# Nanobody mutations against a Nocardioides DUF6318 domain-containing protein

Target, a DUF6318 domain-containing protein from Nocardioides: MSLRTLGALTLTIALALSACTGDDPEPTFAPEPSASATTSPAAASPTPVAQSPEDAVRAWVEARNRALQNGDTSGVESLSSPSCSTCEDLVEPIEAVYGSGGRFQTPGWEIAGLEVQSETDTHANLTVGLTYAAGSTIPSEGASPVEYGAENHMATFRLRHGGGRWLVDFIGYLS

Starting nanobody, numbered sequentially rather than by an antibody scheme: EVQLVESGGGLVQAGGSLRLSCVASGIKSTLKAMAWYRQPPGNERDWVATIGRKTELYADSVKGRFTVSRDNAKNTLYLQMNSLEPEDTATYYCWDQRNQIWGQGTLVTVSS

Folding the sequences together gives this model.
């Protein structure tokens, strides 16, 4: 659905954010290679960045943004728990657009704010302010672009720690 | 290694129907977004249809006539083609976006 009124085009992109149902009302974003091991927090240390729940969320969002740019979702999948169906709902549409010869013209998501609500050695819950950048999607080869404006959302990210890494296990919208 | 094998092509009269299959082997994970493309004689490959986990997309030229589906238990992608027209004559290929692999193709010829 585009918020722009410029198009007389009634393009229904079930794909861009497909008729997503399930427990997240809004489908939709990243891997970060900097999902890395952990050390000097001030330096661009490869490892310590990946060892806090906050850094895992940043890495996940960055990885999804990168998948928008190149169609390669493997990075964001590596930062997701295998059981995270809400992650899959946000990531698989990227593969569908690319597989149809489509493309994205958007920087993706920006984290506007991030707060840890609870954390144990094995689980973390975070509230994350997300800004979805404006942009467009060409849903398939030869299709007209579908434009959309920026949106702000609040999300909850639930993570679990295993094998020395935090992985995203659930993403849901609060608003 | 992932391999894709199409089948079900053949000669059909205009107005007829065919169902194409694409069997995937060597898959290490579940199938993700899969697509059908076609290459008319002497022309470039054109996108036809895509199926993801919750989505189906169709090129305008086939919308309403073709249906993509899949059977994940058999790792098989299908294309049901109804109301075929001579312009649908092409070699049809399946495409696996995640693995970046094409199948070998199956020829569909639609006669007037």
């Amino acid at each position: 659905m585009s918020l722009r009124t410029l198009g007389a085009l009634t393009l229904t992109i079930a794909l861009a954010l497909s008729a997503c149902t399930g427990d997240d009302p809004e489908p939709t974003f990243a891997p970060e290679p900097s999902a890395s091991a952990t050390t000097s927090p001030a330096a661009a240390s490869p490892t310590p960045v990946a060892q806090s729940p906050e850094d895992a969320v940043r890495a996940w969002v960055e990885a999804r943004n990168r998948a928008l740019q190149n169609g390669d979702t493997s990075g964001v999948e590596s930062l997701s728990s295998p059981s995270c169906s809400t992650c899959e709902d946000l990531v698989e549409p990227i593969e569908a657009v690319y597989g149809s010869g489509g493309r994205f013209q958007t920087p993706g998501w920006e984290i506007a704010g991030l707060e840890v609500q609870s954390e144990t050695d094995t689980h973390a819950n975070l509230t994350v302010g997300l800004t979805y950048a404006a942009g467009s999607t060409i849903p398939s080869e030869g299709a007209s672009p579908v434009e959309y404006g920026a949106e702000n959302h609040m999300a909850t990210f639930r993570l679990r720690h295993g094998g020395g890494r935090w992985l995203v296990d659930f993403i849901g919208y609060l608003s | 290694e992932v391999q894709l094998v199409e089948s079900g092509g053949g000669l059909v009269q205009a107005g007829g129907s065919l169902r194409l299959s694409c069997v995937a082997s060597g898959i290490k994970s579940t199938l993700k977004a899969m697509a059908w493309y076609r290459q008319p004689p002497g022309n470039e490959r054109d996108w036809v249809a895509t199926i993801g986990r919750k989505t189906e997309l169709y090129a305008d030229s086939v919308k309403g006539r073709f249906t993509v589906s899949r059977d994940n238990a058999k790792n098989t992608l299908y294309l049901q083609m109804n109301s075929l027209e001579p312009e649908d004559t092409a070699t049809y290929y399946c495409w696996d976006q995640r693995n970046q692999i094409w199948g070998q193709g199956t020829l569909v010829t639609v006669s007037s």

Every structure, gain, loss and tie described here is computed, not measured.

## 1. A33L

A33L, in CDR1, ranks far worse than the starting design and is dropped. Like alanine, leucine packs against target E95 and A96, but binder Q97 loses its hold on target Y98 and the G99 backbone, and binder T50 leaves A96. New contacts from binder K54 and T55 do not compensate. The longer side chain probably displaces its neighbors.

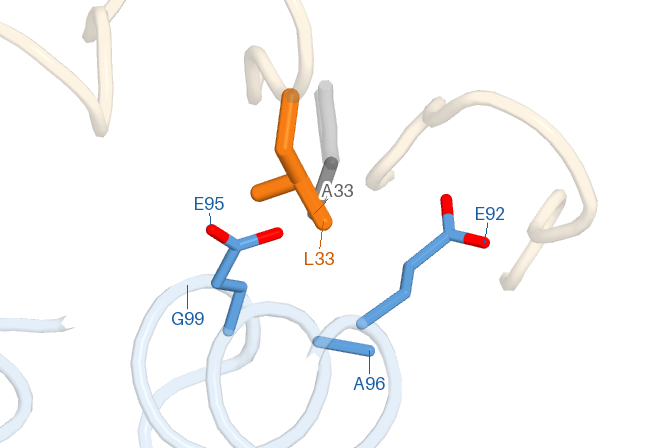
A33L near target E92, E95 and A96, with the old side chain gray, the new one orange and target residues blue. Throughout, dashed lines are the polar contacts of just the one model drawn; the text follows the consensus of the predictions, so the two can differ.

## 2. R53K/L57R

The CDR2 pair R53K/L57R brings a large predicted loss. Binder R53 had packed on target E92 and formed a salt bridge with D89, while binder L57 only grazed target S100 and P139. The variant cannot be placed reliably on the target, so the cause is unclear, and the starting design stays.

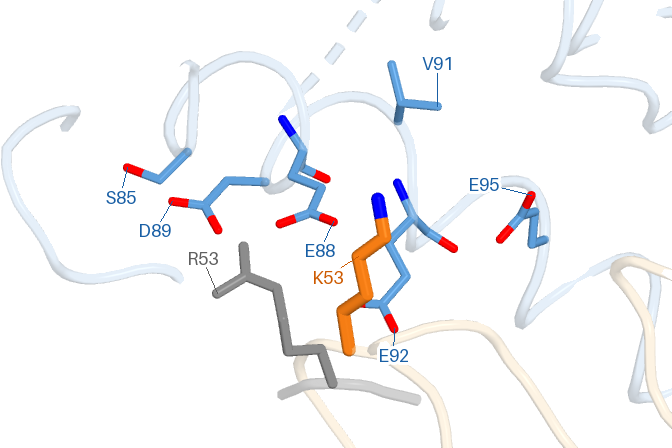
R53K laid onto the earlier design's pose, near target E88, D89 and E92.

## 3. L57M/Q100K

L57M/Q100K comes out ahead in the prediction and becomes the running best. The pose shifts, and flexible M57 in CDR2 packs on target A96, where leucine had only skimmed S100 and P139. In CDR3, K100 brushes target N70 and G71, whereas glutamine had no stable partner. Better packing or added positive charge facing an acidic target could each contribute.

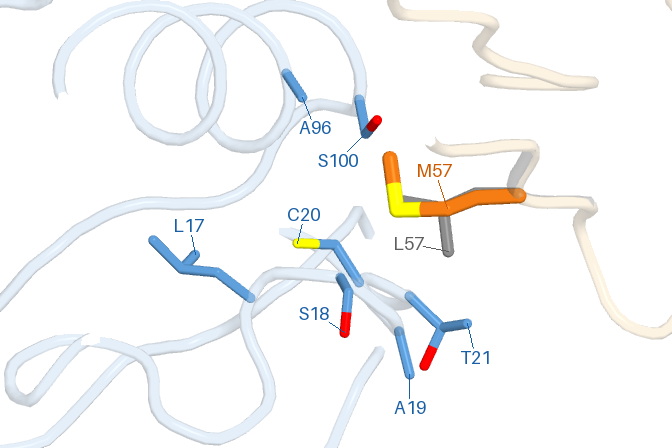
L57M near target A96 and S100, with the old binder laid onto the new pose.

## 4. G52R/R53V/I101A

G52R/R53V/I101A ranks far below the running best, with no dependable binding pose. In CDR2, valine cannot reproduce the salt bridge from R53 to target D89, and arginine adds bulk where G52 lay just within reach of target E92. Either could be harmful. Binder I101, in CDR3, had no lasting contact to lose.

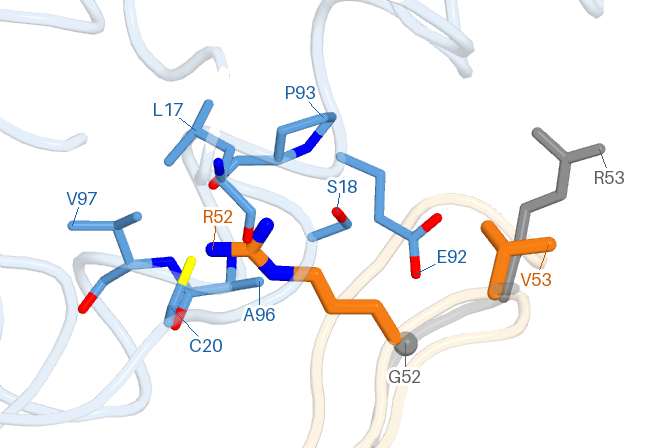
G52R and R53V laid onto the earlier design's pose, near target E92, P93 and A96.

## 5. E56I/M57K/Q97Y

E56I/M57K/Q97Y is a much poorer predicted binder, and its position on the target is uncertain. In CDR3, Q97 had packed on target E95, Y98 and G99 and hydrogen-bonded to the G71 and G99 backbones, an arrangement a rigid tyrosine ring may not fit. Lysine also puts a charge where binder M57 met nonpolar target A96. Binder E56 had no regular partner.

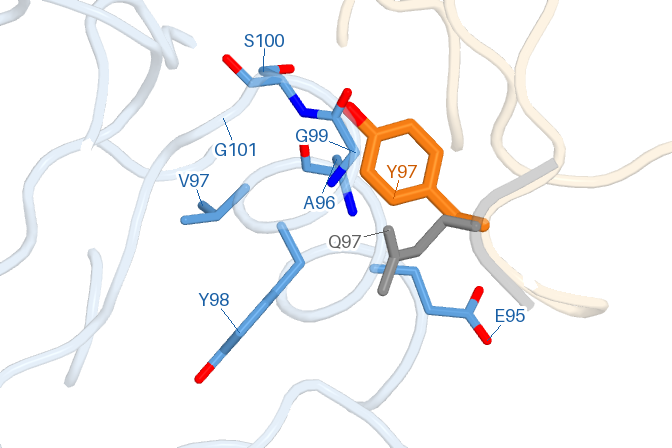
Q97Y laid onto the earlier design's pose, near target E95, Y98 and G99.

## 6. S29G/T55I/E56I

S29G/T55I/E56I ranks better and takes over as the running best. In CDR2, T55 had scarcely reached target A96, while I55 packs across E92, P93 and A96, a helical patch whose exposed carbon atoms suit a nonpolar side chain. As the pose shifts, binder K54 gains packing on target D89 and binder A33 leaves A96. Binder positions 29 and 56 make no persistent contact before or after. I55 is a plausible contributor, though removing a negative charge may also help.

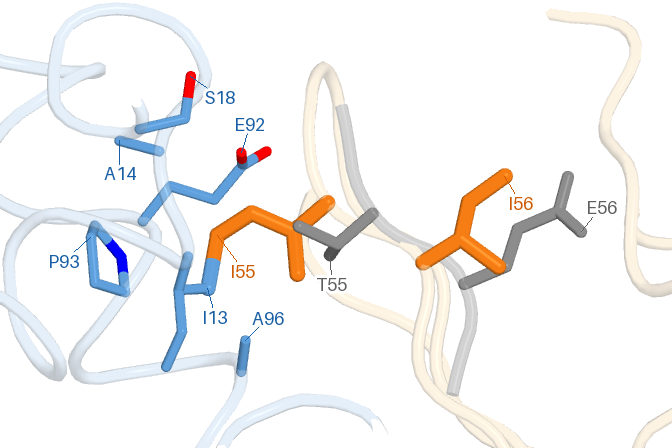
T55I and E56I, with target E92, P93 and A96.

## 7. A33V

A33V yields a predicted gain and is carried into the running best. Valine packs on target E95, as alanine did, while binder M57 and W95 lose their packing on target A96 and G99, respectively. These contacts do not explain the gain. Compact, branched valine may fill the space without the crowding suspected for leucine.

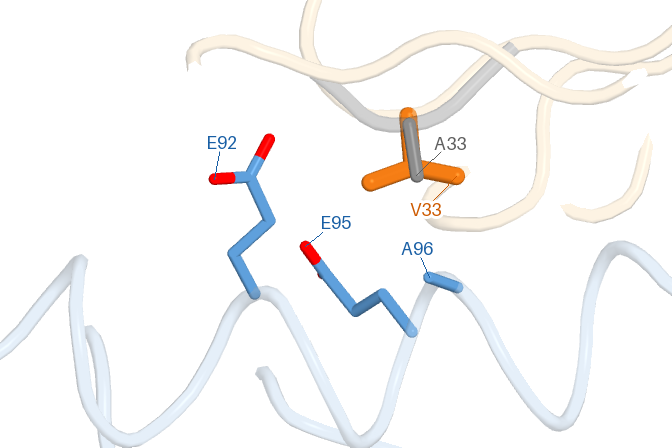
A33V beside target E92, E95 and A96.

## 8. V33K/G52S/R98S

With V33K/G52S/R98S, the design falls far behind in the prediction and has no trustworthy pose. Lysine is long for the site where binder V33 packed on target E95, and serine adds a side chain at binder G52, close to target E92. In CDR3, S98 cannot make arginine's salt bridges to target E77 and E95. The effects cannot be separated.

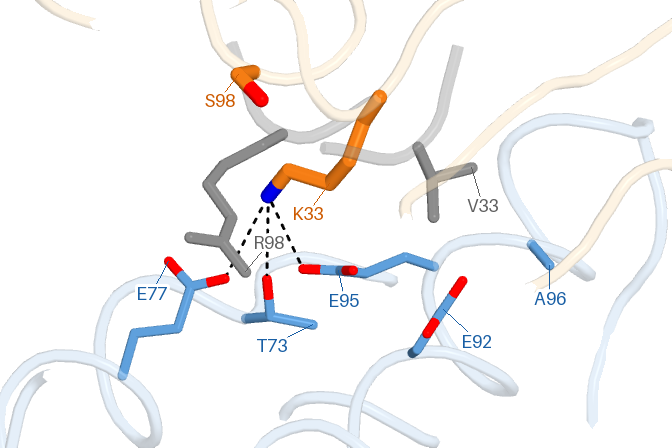
V33K and R98S near target E77, E92 and E95.

## 9. W95N/Q97L/K100S

The CDR3 combination W95N/Q97L/K100S ranks far worse. Binder L97 retains packing on target E95, Y98 and G99 but lacks the amide that hydrogen-bonded to the G99 backbone. Binder N95 and S100 lose their predecessors' faint contacts, with target G99 and with G71 and D72, respectively. The missing hydrogen bond may matter, as may removing a large ring from the binder's surface.

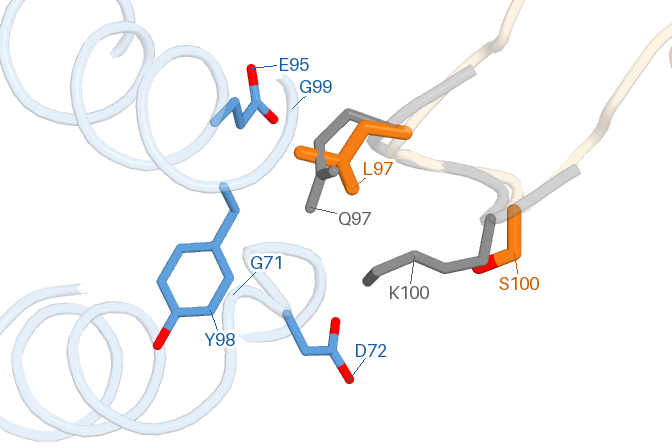
Q97L and K100S near target G71, D72, Y98 and G99.

## 10. T50D/I55P/I56W

T50D/I55P/I56W, all in CDR2, produces a large predicted loss and leaves the pose unresolved. Binder T50 had packed on target A96 and hydrogen-bonded to S100, and aspartate would bury a charge there. Proline may distort the loop that holds binder I55 against target E92, P93 and A96. Binder I56 had no steady partner.

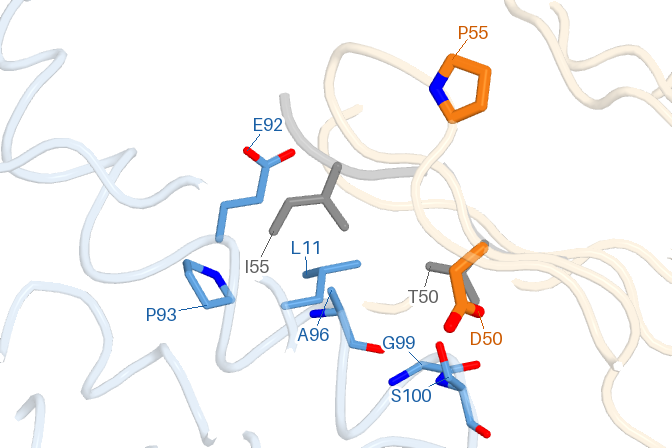
T50D and I55P laid onto the earlier design's pose, near target P93, A96 and S100.

## 11. K32R

K32R, in CDR1, ranks about level with the running best and is not kept. Lysine formed a salt bridge with target E88, whereas arginine turns to E77 and E95. Binder R98 loses its own bridge to E95, and the backbone of binder I55 gains a hydrogen bond to target E92. The charge pairing seems to be redistributed without net benefit.

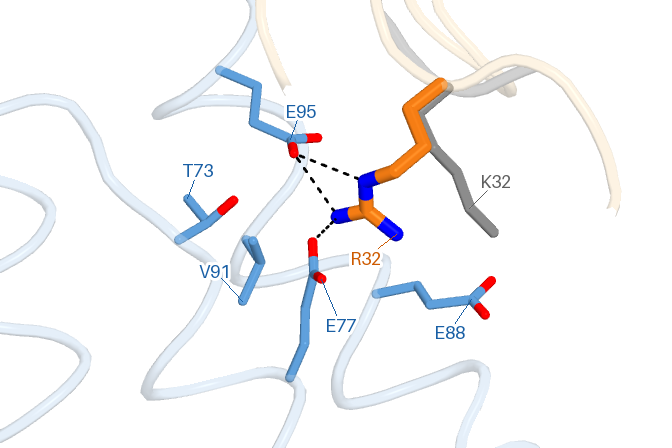
K32R among target E77, E88 and E95.

## 12. T50D/R98E

T50D/R98E comes out far behind in the prediction, without a credible pose. Aspartate again replaces binder T50 against target A96 and S100, and glutamate reverses the charge that paired binder R98 with target E77 and E95. Repulsion from this acidic surface is a likely explanation, though neither mutation is tested alone.

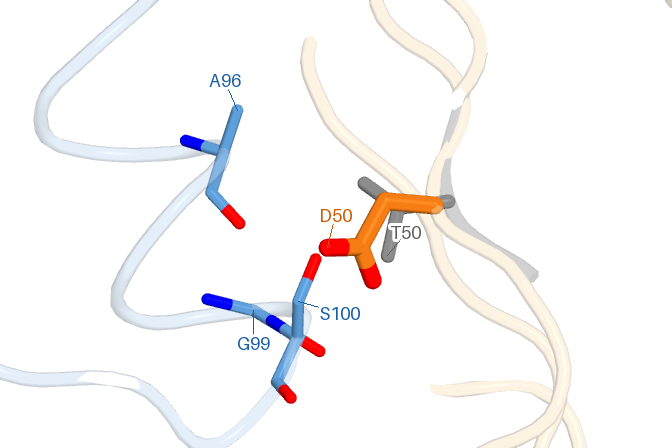
T50D laid onto the earlier design's pose, near target A96, G99 and S100.

## 13. V33I/R53K/W95Y

V33I/R53K/W95Y is a poorer predicted binder than the running best. Binder I33 extends its packing from target E95 to E92 and A96. However, binder K53 keeps the salt bridge to target E88 while losing arginine's links to D89 and the S85 backbone, and binder K32 parts from E88. Binder Y95, like tryptophan, only grazes target G99. Arginine's broad guanidinium group may span this acidic patch better than lysine can.

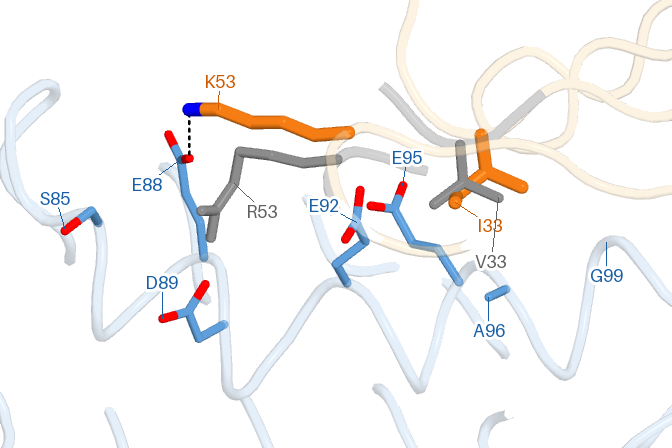
V33I and R53K, with target S85, E88, D89 and E95.

## 14. V33G/I55F/R98K

A large predicted loss follows V33G/I55F/R98K. Binder G33 trades packing on target E95 for a backbone hydrogen bond to E92. Binder F55 covers the same patch as isoleucine, and K98 pairs with target E77 but no longer E95. The pose shifts, bringing binder M57 onto target A96 but breaking the hydrogen bonds from framework Y37 and W47 to target G101 and E141. Those losses may outweigh relief of the repulsion between binder D46 and E141.

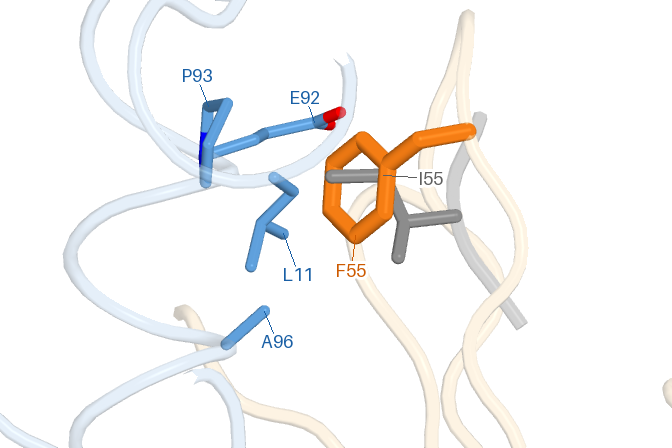
I55F beside target E92, P93 and A96.

## 15. V33A/K54L/I55R

V33A/K54L/I55R ranks much worse. In CDR2, L54 packs on target E92 and P93 but gives up lysine's salt bridge to D89, while R55 retains only A96 from isoleucine's patch. Binder A33 still meets target E95, though it undoes an earlier gain. The charged and nonpolar side chains at 54 and 55 appear better suited to their previous order.

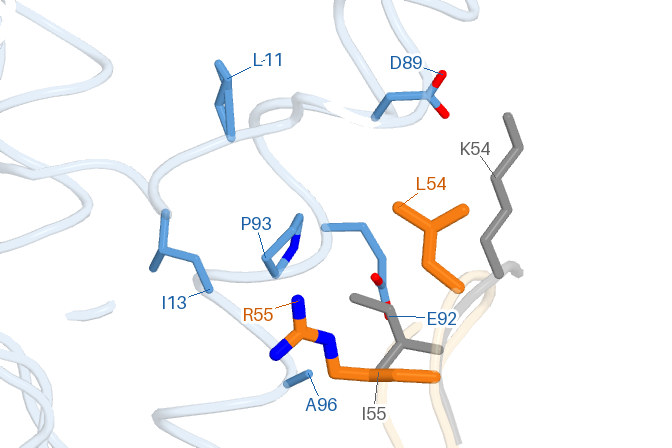
K54L and I55R near target D89, E92, P93 and A96.

## 16. I55N/I56T/Q97N

I55N/I56T/Q97N comes out behind in the prediction. Binder N55 hydrogen-bonds to target E92 instead of packing across E92, P93 and A96. The shorter binder N97 bonds to the target E95 and G99 backbones but no longer packs on E95 or Y98. Binder V33 gains contact with E92, and position 56 stays unengaged. The added hydrogen bonds apparently do not repay the lost packing.

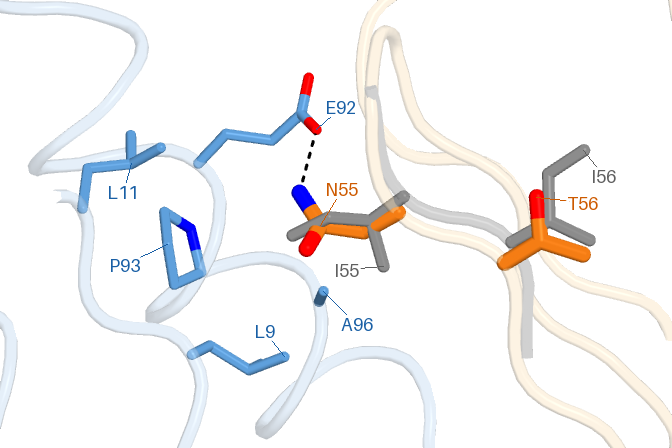
I55N and I56T, with target E92, P93 and A96.

## 17. M57N/R98L

M57N/R98L leaves the prediction essentially unchanged and is not adopted. Binder N57 loses methionine's packing on target P139, and L98 replaces the salt bridges to target E77 and E95 with packing on S74 and E77. Meanwhile, binder V33 and I55 gain contacts with target E92, and binder Q97 bonds to the target G71 backbone. These additions may compensate, suggesting that neither replaced side chain is essential.

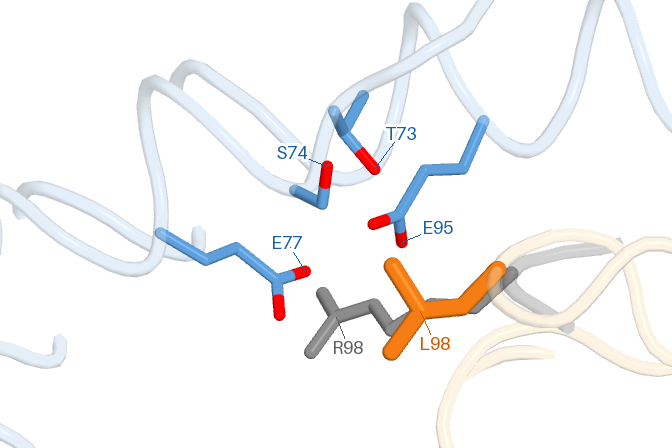
R98L near target S74, E77 and E95.

## 18. K54D/I56V/Q97R

K54D/I56V/Q97R is a far poorer predicted binder, with no reliable placement on the target. Aspartate would face target D89 with a like charge where binder K54 formed a salt bridge. Arginine may be too large for the site of binder Q97 against target E95, Y98 and G99. Binder I56 had no consistent contact.

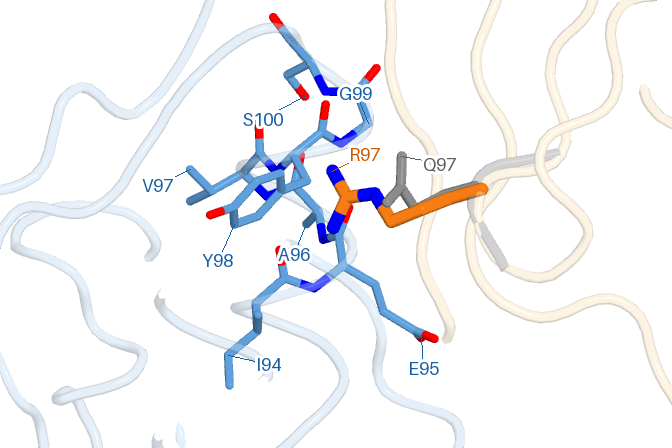
Q97R laid onto the earlier design's pose, near target E95, Y98 and G99.

## What the predictions favor

The overall best, from step 7, carries S29G/A33V/T55I/E56I/L57M/Q100K. It ranks far better than the start, and its interface is predicted with confidence.

Final nanobody: EVQLVESGGGLVQAGGSLRLSCVASGIKGTLKVMAWYRQPPGNERDWVATIGRKIIMYADSVKGRFTVSRDNAKNTLYLQMNSLEPEDTATYYCWDQRNKIWGQGTLVTVSS

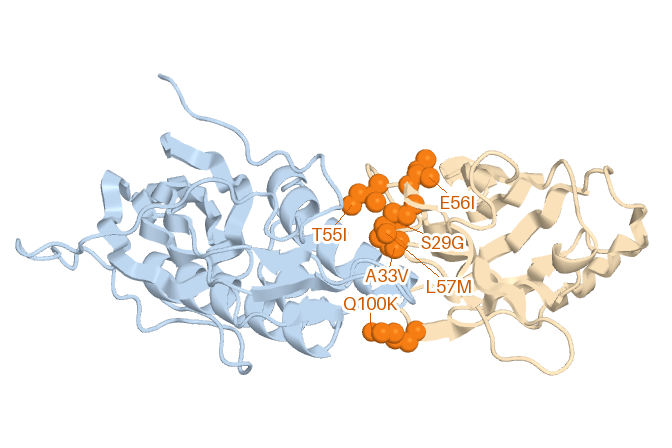
The final complex, with the target pale blue, the binder pale orange and side chains that differ from the start as orange spheres.

The predictions favor positive charge facing the acidic part of the target's helix, with binder R53 reaching target E88 and D89, binder K54 on D89 and binder K32 on E88. Further along that helix, they favor compact nonpolar packing, with binder V33 on target E95 and binder I55 across E92, P93 and A96. Valine at 33 is the only gain traced to a single mutation.

Near the helix end, the favored side chains combine packing with hydrogen bonding: binder T50 on target A96 and S100, and binder Q97 on target E95, Y98 and G99. Framework Y37 bonds to the target G99 and G101 backbones, and framework W47 rests on target S100, S140 and E141. Binder positions 32, 57 and 98 have some latitude.

The clearest thing to avoid is leucine at binder position 33. On evidence from combined mutations only, the predictions also disfavor acidic residues at 50, 54 or 98, replacing R53 or Q97, and exchanging I55 for a polar, aromatic or proline residue.